User: A loop methionine, one of an adjacent pair, marks the site on this chorismate mutase related enzyme from Actinomycetes.

Target: MDDTSGPITADTSEESTGTFPVDEPELVRLRAELDEIDRRFLEDIRARIDVCVRIAEVKRHRSIPMMQPQRVNLVQDRAEKFARSHGLSPDFLRRLYEVMIGETCRVEDLVIGTADDTNRATG

Starting minibinder: SDAEWMIANFRAMYAYLLEEGDYAEAREVDRLLRRFERLRARARRTGSPEARREAREAFRELFRFMRRFFRRRQELFLQ

Modelled complex:
């Protein structure tokens, strides 16, 4: 009736050591380094957009055309040259700048489109 | 003024399109710019609310065209 044969504990076996894995110290340090790089990168993206918006506002205020042929492809060409010099993919950096320039254009359109155009269209 | 800025943009776009040989789009740029300039001149001359509304609508048409122009050209230059 009673099953009281007594539980047999794992006699000399240690408890599972797999429940508390040891963090690899080199990975912890590398992850922290990556996090700091990412922080700087994100801030530089924000700063880049801010400068581009201020440039667009200067052009508008000074009646300078938005198109400036001397600067066409300048940043993409610079990025590709940097890639070749540092063993990075030139195509990757070109595509990265395409994405950033597209977002910059979107933000610039919002800033310009929100100006009071009722009094400015006939000025 | 925004009007002077837009006129400068359209003149630059016109010159670019002529150099590229895109005469059809250059004519459209010229047509839009001339229409805006006429409506702007009338609005400045008369000051009537109707003339001002027409000039504002013409300006918005230029702005929409310019946004499309740069989106297409930016993609071309990036490739």
């Amino acid at each position: 009736m009673d099953d009281t044969s007594g539980p047999i504990t794992a006699d000399t076996s240690e408890e599972s050591t797999g429940t508390f894995p040891v963090d690899e110290p080199e990975l912890v340090r590398l992850r922290a380094e990556l996090d700091e790089i990412d922080r700087r990168f994100l801030e530089d993206i924000r700063a880049r957009i801010d400068v581009c918006v201020r440039i667009a506002e200067v052009k508008r205020h000074r009646s300078i055309p938005m198109m400036q042929p001397q600067r066409v492809n300048l940043v993409q060409d610079r990025a590709e040259k940097f890639a070749r010099s540092h063993g990075l993919s030139p195509d990757f950096l070109r595509r990265l700048y395409e994405v950033m320039i597209g977002e910059t254009c979107r933000v610039e359109d919002l800033v310009i489109g929100t100006a009071d155009d009722t009094n400015r269209a006939t000025g | 003024s925004d009007a002077e800025w837009m006129i400068a943009n359209f003149r630059a776009m016109y010159a670019y399109l002529l150099e590229e040989g895109d005469y059809a789009e250059a004519r459209e740029v010229d047509r839009l710019l001339r229409r805006f300039e006429r409506l702007r001149a009338r609005a400045r001359r008369t000051g009537s609310p109707e003339a001002r509304r027409e000039a504002r609508e013409a300006f918005r048409e230029l702005f929409r065209f310019m946004r499309r122009f740069f989106r297409r050209r930016q993609e071309l230059f990036l490739q």

How does the binder sit?

Reply: All structures and binding outcomes here come from computation, with no experiment behind them. The binder's first helix lies along the target loop bearing Met66 and Met67, while its third helix and tail reach target Ile112, Asp109 and Ile101. Mutations are always in the binder, and each variant is compared with the running best, initially this design.

User: Is binding impaired by Asn9Asp with Leu78Ile?

Reply: Yes, severely in the prediction, with no reliable placement left. Binder Asn9 hydrogen-bonds to the target's Met66 backbone, and Leu78 rests against target Ile101. Aspartate lacks the amide's hydrogen-bond donor, a possible cause, though isoleucine's different branching may also matter.

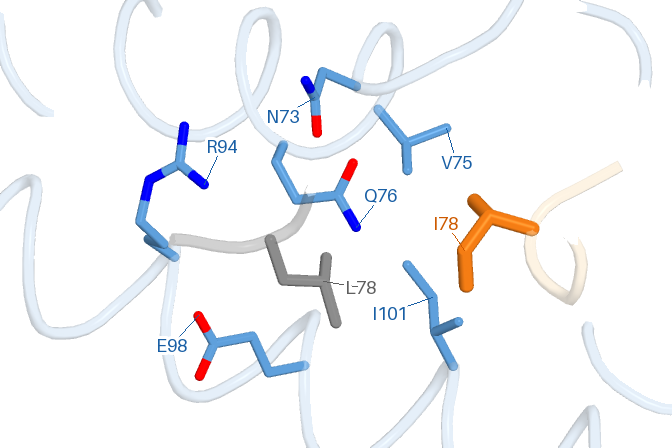
Leu78Ile overlaid on the earlier pose near target Val75 and Ile101, with the old side chain gray, the new orange and target residues blue. Here and below, any dashes link polar atoms that lie close in one sampled model; the text counts only contacts that most of the models share.

User: Does Glu4Phe with Phe69Ala weaken the interaction?

Reply: Yes, it is predicted to weaken greatly, and the pose becomes uncertain. Binder Glu4 only grazes target Ser63, whereas Phe69 covers target Met67. Alanine may give up useful nonpolar surface, but the two effects cannot be separated.

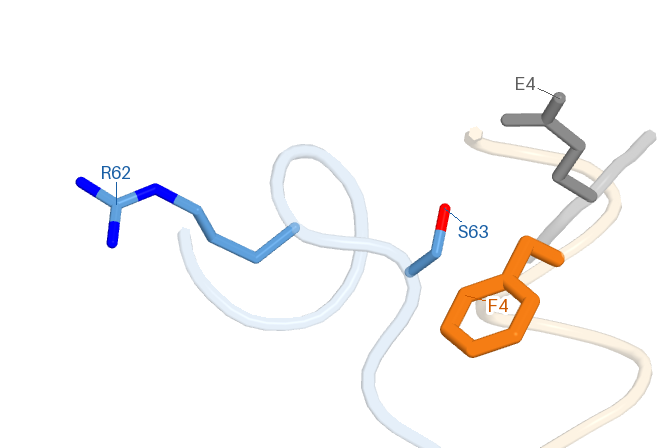
Glu4Phe overlaid on the earlier pose, beside target Arg62 and Ser63.

User: In short, what is the expected effect of Phe70Met with Gln79Asn?

Reply: They are expected to enhance binding, and this becomes the running best. Binder residue 70 leaves target Met66 and Met67 and just brushes Cys105, while Asn79 meets target Ile55, where glutamine had no lasting partner. Binder Arg71 gains a salt bridge to target Asp109, and Leu76 and Leu78 reach target Pro69 and Val72, suggesting that the tail settles more snugly.

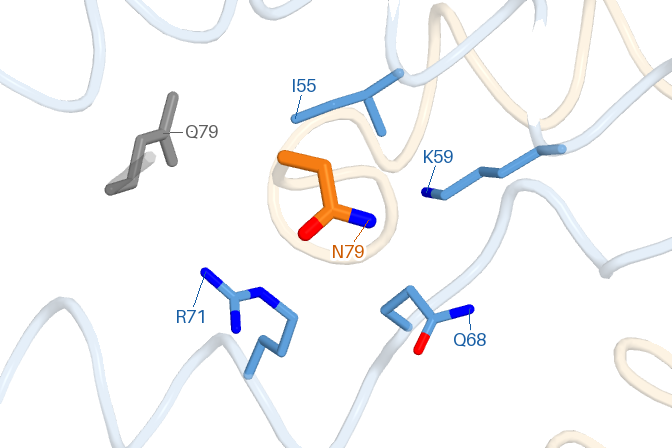
Gln79Asn near target Ile55, Lys59 and Arg71, with the old binder overlaid on the new pose.

User: In which direction do Asp2Asn and Gln74Arg push binding?

Reply: Downward, in the model. In the first helix, the salt bridge from binder Asp2 to target Arg60 becomes a neutral hydrogen bond, and contact with target Arg120 goes. Binder Arg74 keeps target Cys105 and adds Gly102, so the lost charge pairing is the likelier cause.

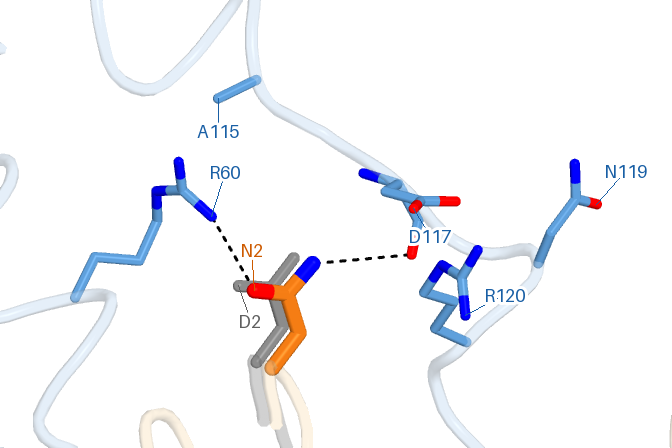
Asp2Asn with target Arg60 and Arg120.

User: Is binding impaired by Phe36Val with Arg67Ala?

Reply: Yes, heavily, by prediction. Binder Arg67 in the third helix forms a salt bridge with target Asp109, which alanine can hardly reach. Phe36 in the second helix loses only a faint touch on target Ala121. The missing bridge plausibly dominates, although valine could also disturb the binder's fold.

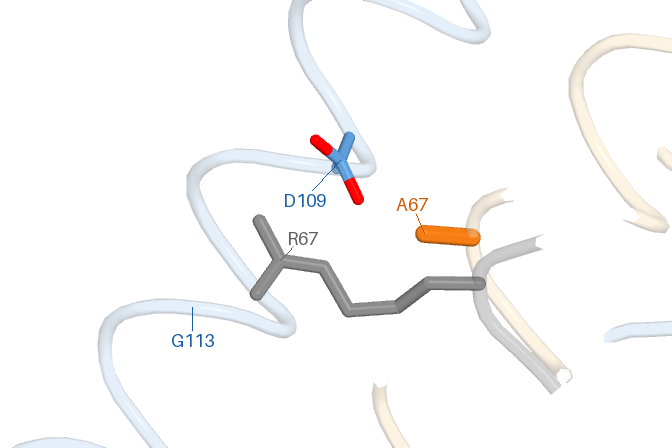
Arg67Ala with target Asp109 and Gly113.

User: Do Arg56Lys and Phe59Val weaken the interaction?

Reply: Yes, the modelled interaction weakens. Binder residue 56 trades target Ala121 for Thr118 and a hydrogen bond to Asn119. Valine at 59 keeps target Ala121 but exchanges Arg120 for Thr118. It may cover this end of the target less well than a ring, though the contacts do not settle that.

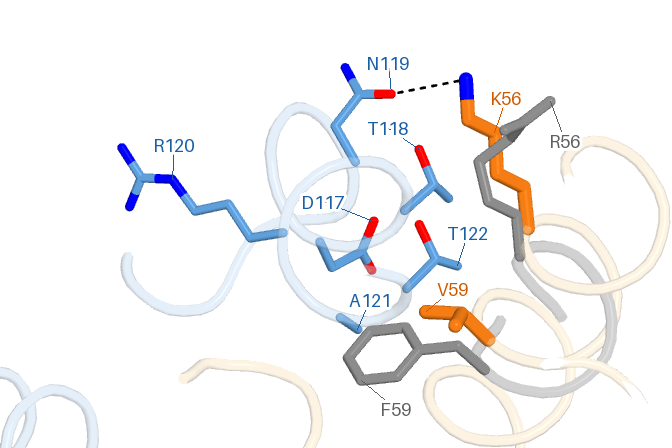
Phe59Val and Arg56Lys along target Thr118 to Ala121.

User: What should I expect from Arg40Leu with Leu76Phe?

Reply: Expect diminished binding. Binder Leu40 leans on target Thr122, which arginine only skims. Phe76 keeps the backbone hydrogen bond to target Gln68 and contact with Met67, but swaps Pro69 for Val72. Binder Leu78 meanwhile loses that valine, so the ring may crowd its neighbour.

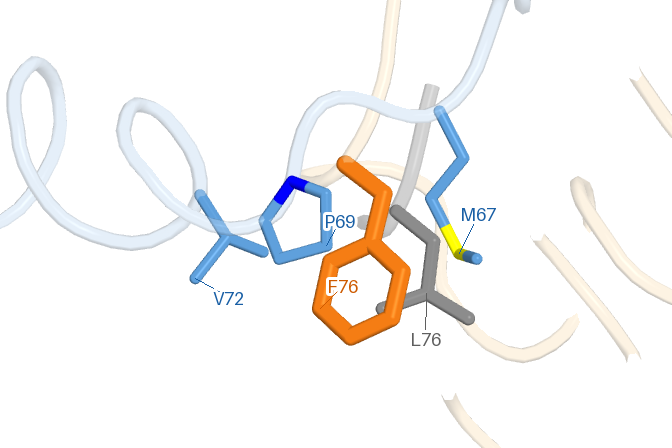
Leu76Phe with target Met67, Pro69 and Val72.

User: Which way do Trp5Gln and Leu76Ile push binding?

Reply: Steeply downward in the prediction, leaving no dependable pose. Binder Trp5 nestles among target Arg60, Ser63, Met66 and Ile112 and hydrogen-bonds to the Ile64 backbone. Glutamine can donate such a bond but lacks the broad ring. Isoleucine may also fit target Met67 and Pro69 less well than Leu76.

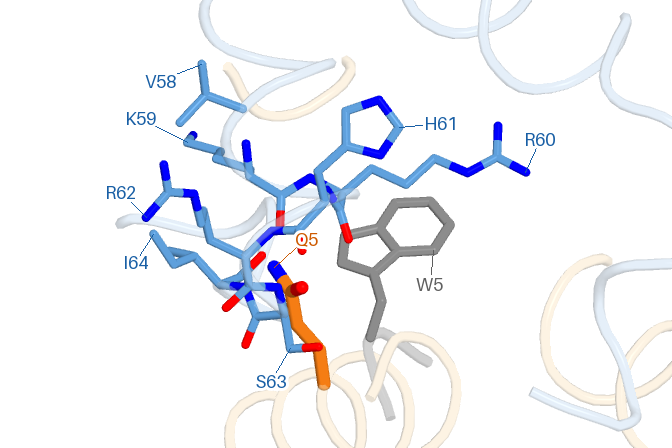
Trp5Gln overlaid on the earlier pose, beside target Arg60, Ser63 and Ile64.

User: Is binding impaired by Met13Ile with Leu78Gln?

Reply: Not at all; predicted binding is enhanced, making this the running best. Binder residue 13 stays against target Met67. Gln78 gives up target Arg71 and Val75, retains Val72 and Ile101, and adds a hydrogen bond to Gln76. A polar tip may suit this mixed surface, though Ile13 could contribute too.

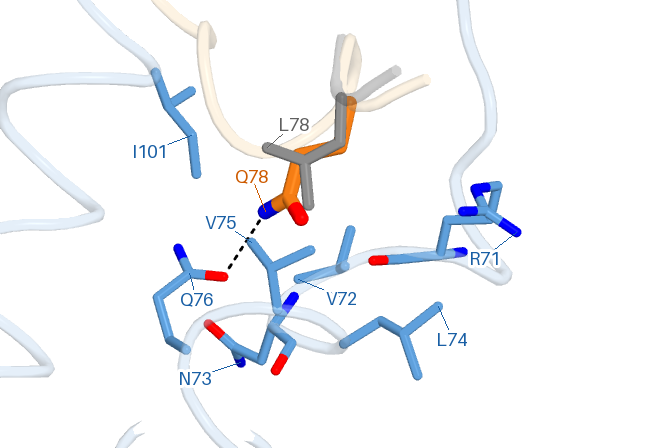
Leu78Gln with target Val72, Gln76 and Ile101.

User: Do Arg40Tyr and Phe69Trp weaken the interaction?

Reply: Yes, drastically in the model, which no longer places the binder with confidence. Binder Arg40 now hydrogen-bonds to the backbone of the target's last residue, Gly123, while Phe69 only brushes target Met67. Tyrosine removes a charge and tryptophan adds bulk, and either might be responsible.

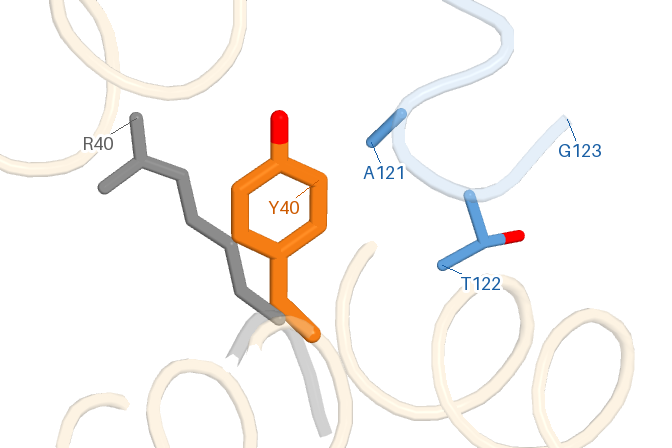
Arg40Tyr with target Ala121, Thr122 and Gly123.

User: What is the expected effect of Trp5Gln with Phe77Ile?

Reply: Binding is expected to fall sharply, with the pose unresolved. Binder Phe77 lies against target Met66 and Met67, so aromatic rings disappear from both the first helix and the tail. Trp5Gln has now fared badly with different partners, which implicates the tryptophan without isolating it.

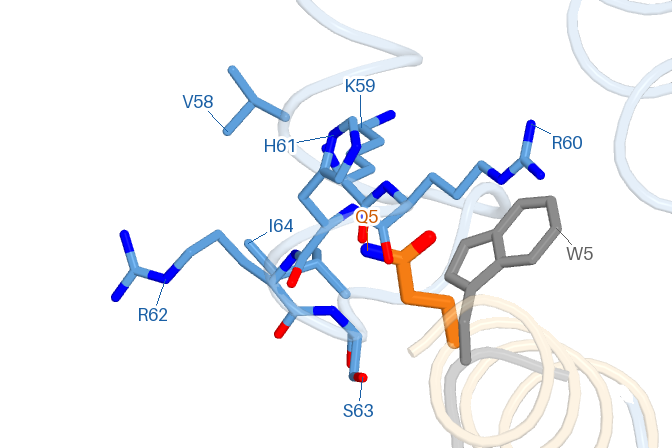
Trp5Gln overlaid on the earlier pose, along target Lys59 to Ile64.

User: In which direction do Asp2Gln and Asn9Ile push binding?

Reply: Far downward, as computed, and no trustworthy pose emerges. Glutamine lacks the charge that binder Asp2 offers target Arg60, and isoleucine's side chain cannot hydrogen-bond to the target's Met66 backbone. The first helix probably loses polar anchors at both positions.

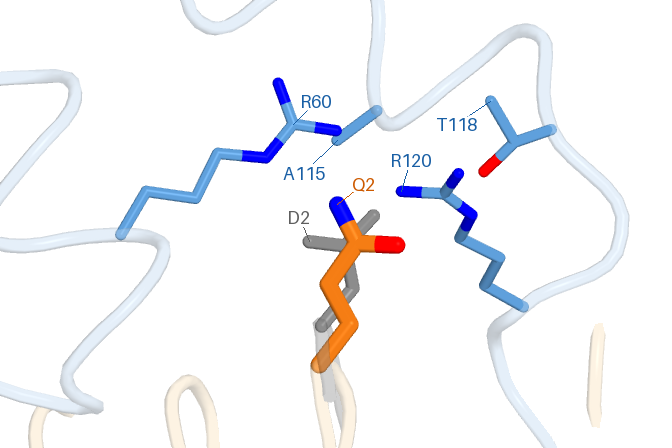
Asp2Gln overlaid on the earlier pose, near target Arg60 and Arg120.

User: Is binding impaired by Leu76Phe with Asn79Asp?

Reply: Yes, it is predicted to be impaired. Binder Phe76 again trades target Pro69 for Val72. Asp79 gains a salt bridge to target Arg71 but loses Cys52, Ile55 and the hydrogen bond to Glu108, whose negative charge may repel it. Binder Gln78 also switches its hydrogen bond from target Gln76 to Arg48.

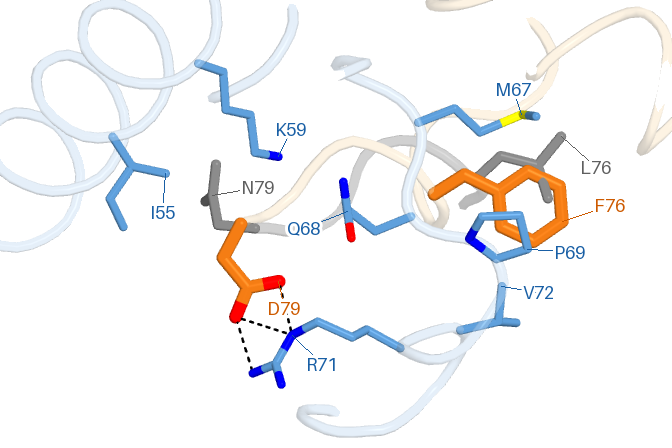
Asn79Asp and Leu76Phe with target Ile55, Pro69, Arg71 and Val72.

User: Do Asn9His and Phe59His weaken the interaction?

Reply: Yes, markedly in the prediction, and the placement is unreliable. Histidine may be too bulky to reproduce binder Asn9's bond to the target's Met66 backbone, and it is more polar than Phe59 against target Ala121. Every replacement of Asn9 so far accompanies a lost pose, though always alongside another mutation.

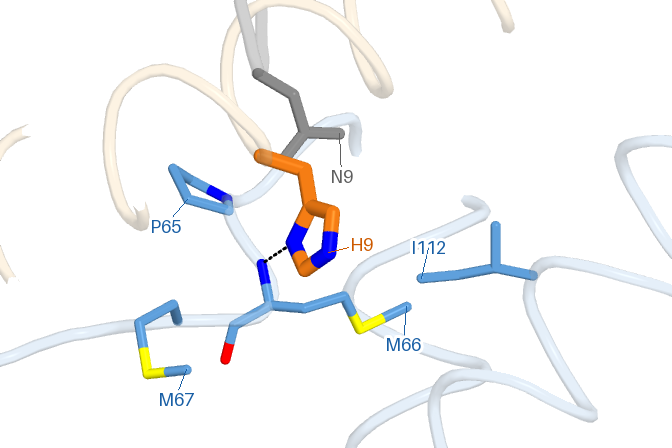
Asn9His with target Pro65, Met66 and Met67.

User: Briefly, what is expected of Tyr16Phe with Glu75Asp?

Reply: Essentially no effect on binding is expected, so the running best stands. Binder Phe16 covers target Met67 and Pro69 as tyrosine does, suggesting the hydroxyl is dispensable. The shorter Asp75 loosens its contact with target Val72, and binder Arg40 loses its bond to target Gly123, at little apparent cost.

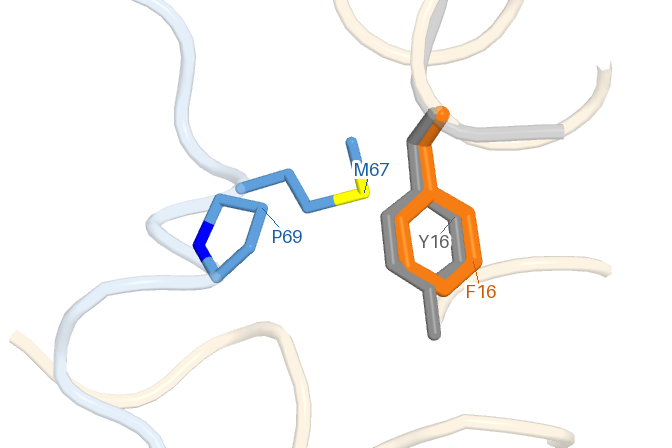
Tyr16Phe with target Met67 and Pro69.

User: Which way do Phe59Tyr and Phe63Glu push binding?

Reply: Nowhere much; predicted binding stays put, and neither is carried forward. Binder Tyr59 keeps target Ala121 and adds Arg120. Glu63 abandons target Ile112, Gly113 and Asp116 for a salt bridge with Arg120, and binder Ala3 gains a backbone hydrogen bond to that arginine. The polar gains may offset the lost packing.

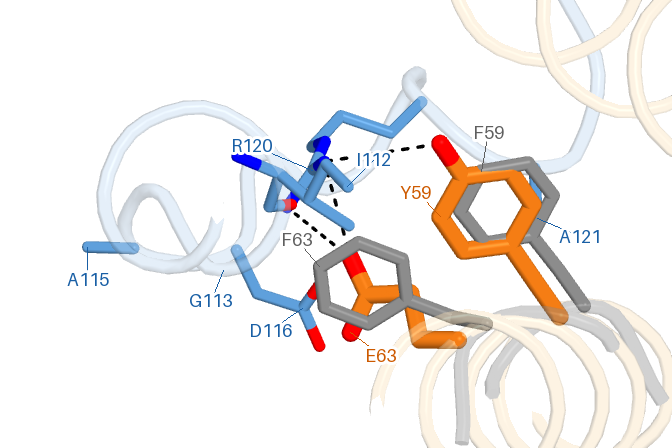
Phe63Glu and Phe59Tyr with target Ile112, Asp116, Arg120 and Ala121.

User: Is binding impaired by Phe63Val with Met66Leu?

Reply: No, modelled binding is enhanced, and this becomes the running best. Binder Val63 keeps only target Asp116, while Leu66 sits against target Ile112, which the methionine scarcely reaches. Binder Arg67 also gains Ile112, and Met70 meets target Asp109. Removing the ring may let the third helix settle closer, outweighing the tail's lost hydrogen bonds to target Gln76 and Arg71.

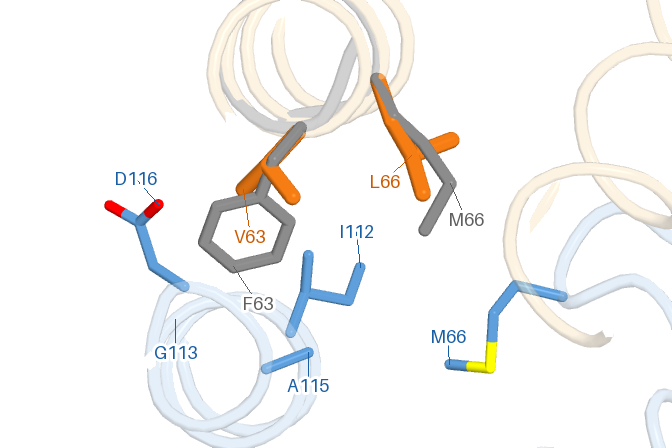
Phe63Val and Met66Leu with target Ile112, Gly113 and Asp116.

User: Do Glu4Leu and Arg44Phe weaken the interaction?

Reply: Yes, a large weakening is predicted, without a credible pose. Binder Arg44 hydrogen-bonds to the target's Gly123 backbone, which a phenyl ring cannot do. Glu4 merely skims target Ser63, yet both variants that make it nonpolar fare badly. These light contacts do not explain so large a drop.

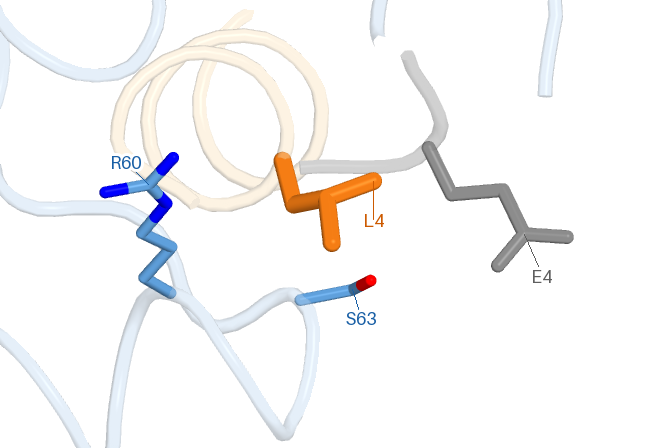
Glu4Leu overlaid on the earlier pose, near target Arg60 and Ser63.

User: What is the expected effect of Phe77Leu with Asn79Gln?

Reply: They are expected to diminish binding. Binder Leu77 leaves target Met66 and Met67 and just grazes Val72. Gln79 holds no steady contact, whereas asparagine meets target Ile55 and hydrogen-bonds to Glu108 and, through its own backbone, to Lys59. The tail seems to lose its grip at both positions.

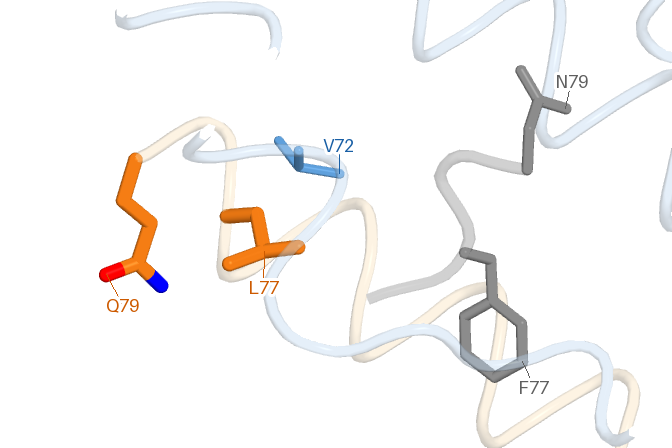
Phe77Leu and Asn79Gln near target Val72, with the old binder overlaid on the new pose.

User: Which design is best overall?

Reply: The one carrying Met13Ile, Phe63Val, Met66Leu, Phe70Met, Leu78Gln and Asn79 in place of Gln79. It is predicted to bind far better than the start, with a confidently modelled interface.

Final minibinder: SDAEWMIANFRAIYAYLLEEGDYAEAREVDRLLRRFERLRARARRTGSPEARREAREAFRELVRFLRRFMRRRQELFQN

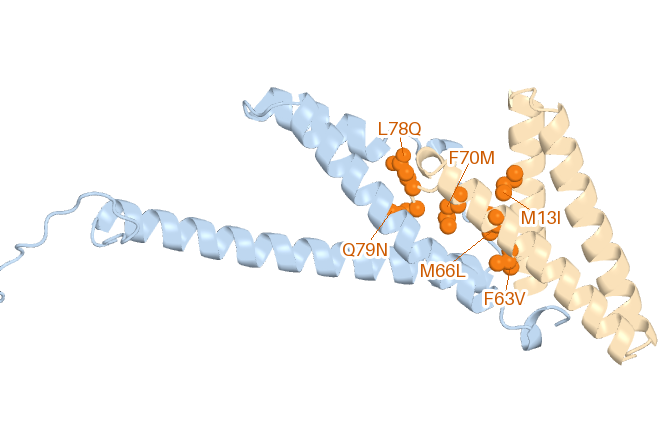
The final complex, target pale blue and binder pale orange, with side chains that differ from the start as orange spheres.

User: What does this target want from a binder?

Reply: Mutations come in pairs, so each preference is an inference. In the binder's first helix, the predictions favor tryptophan at 5 beside target Met66 and Ile112, a small amide at 9 for the target loop's backbone, and an acid at 2 for target Arg60 and Arg120. They favor nonpolar cover for target Met67 from binder Ile13, Leu76 and rings at 16 and 77.

In the third helix, they favor arginine at 67 for target Asp109, phenylalanine or tyrosine at 59 over target Ala121, and the aliphatic Val63, Leu66 and Met70 along target Asp116 and Ile112. At the tail's end they favor the neutral amides Gln78 and Asn79.

They argue against shrinking binder Trp5 or Phe77, replacing Asn9 or Phe69, neutralizing Asp2 or Arg67, putting a ring at 76, and trading Glu4, Arg40 or Arg44 for hydrophobic side chains.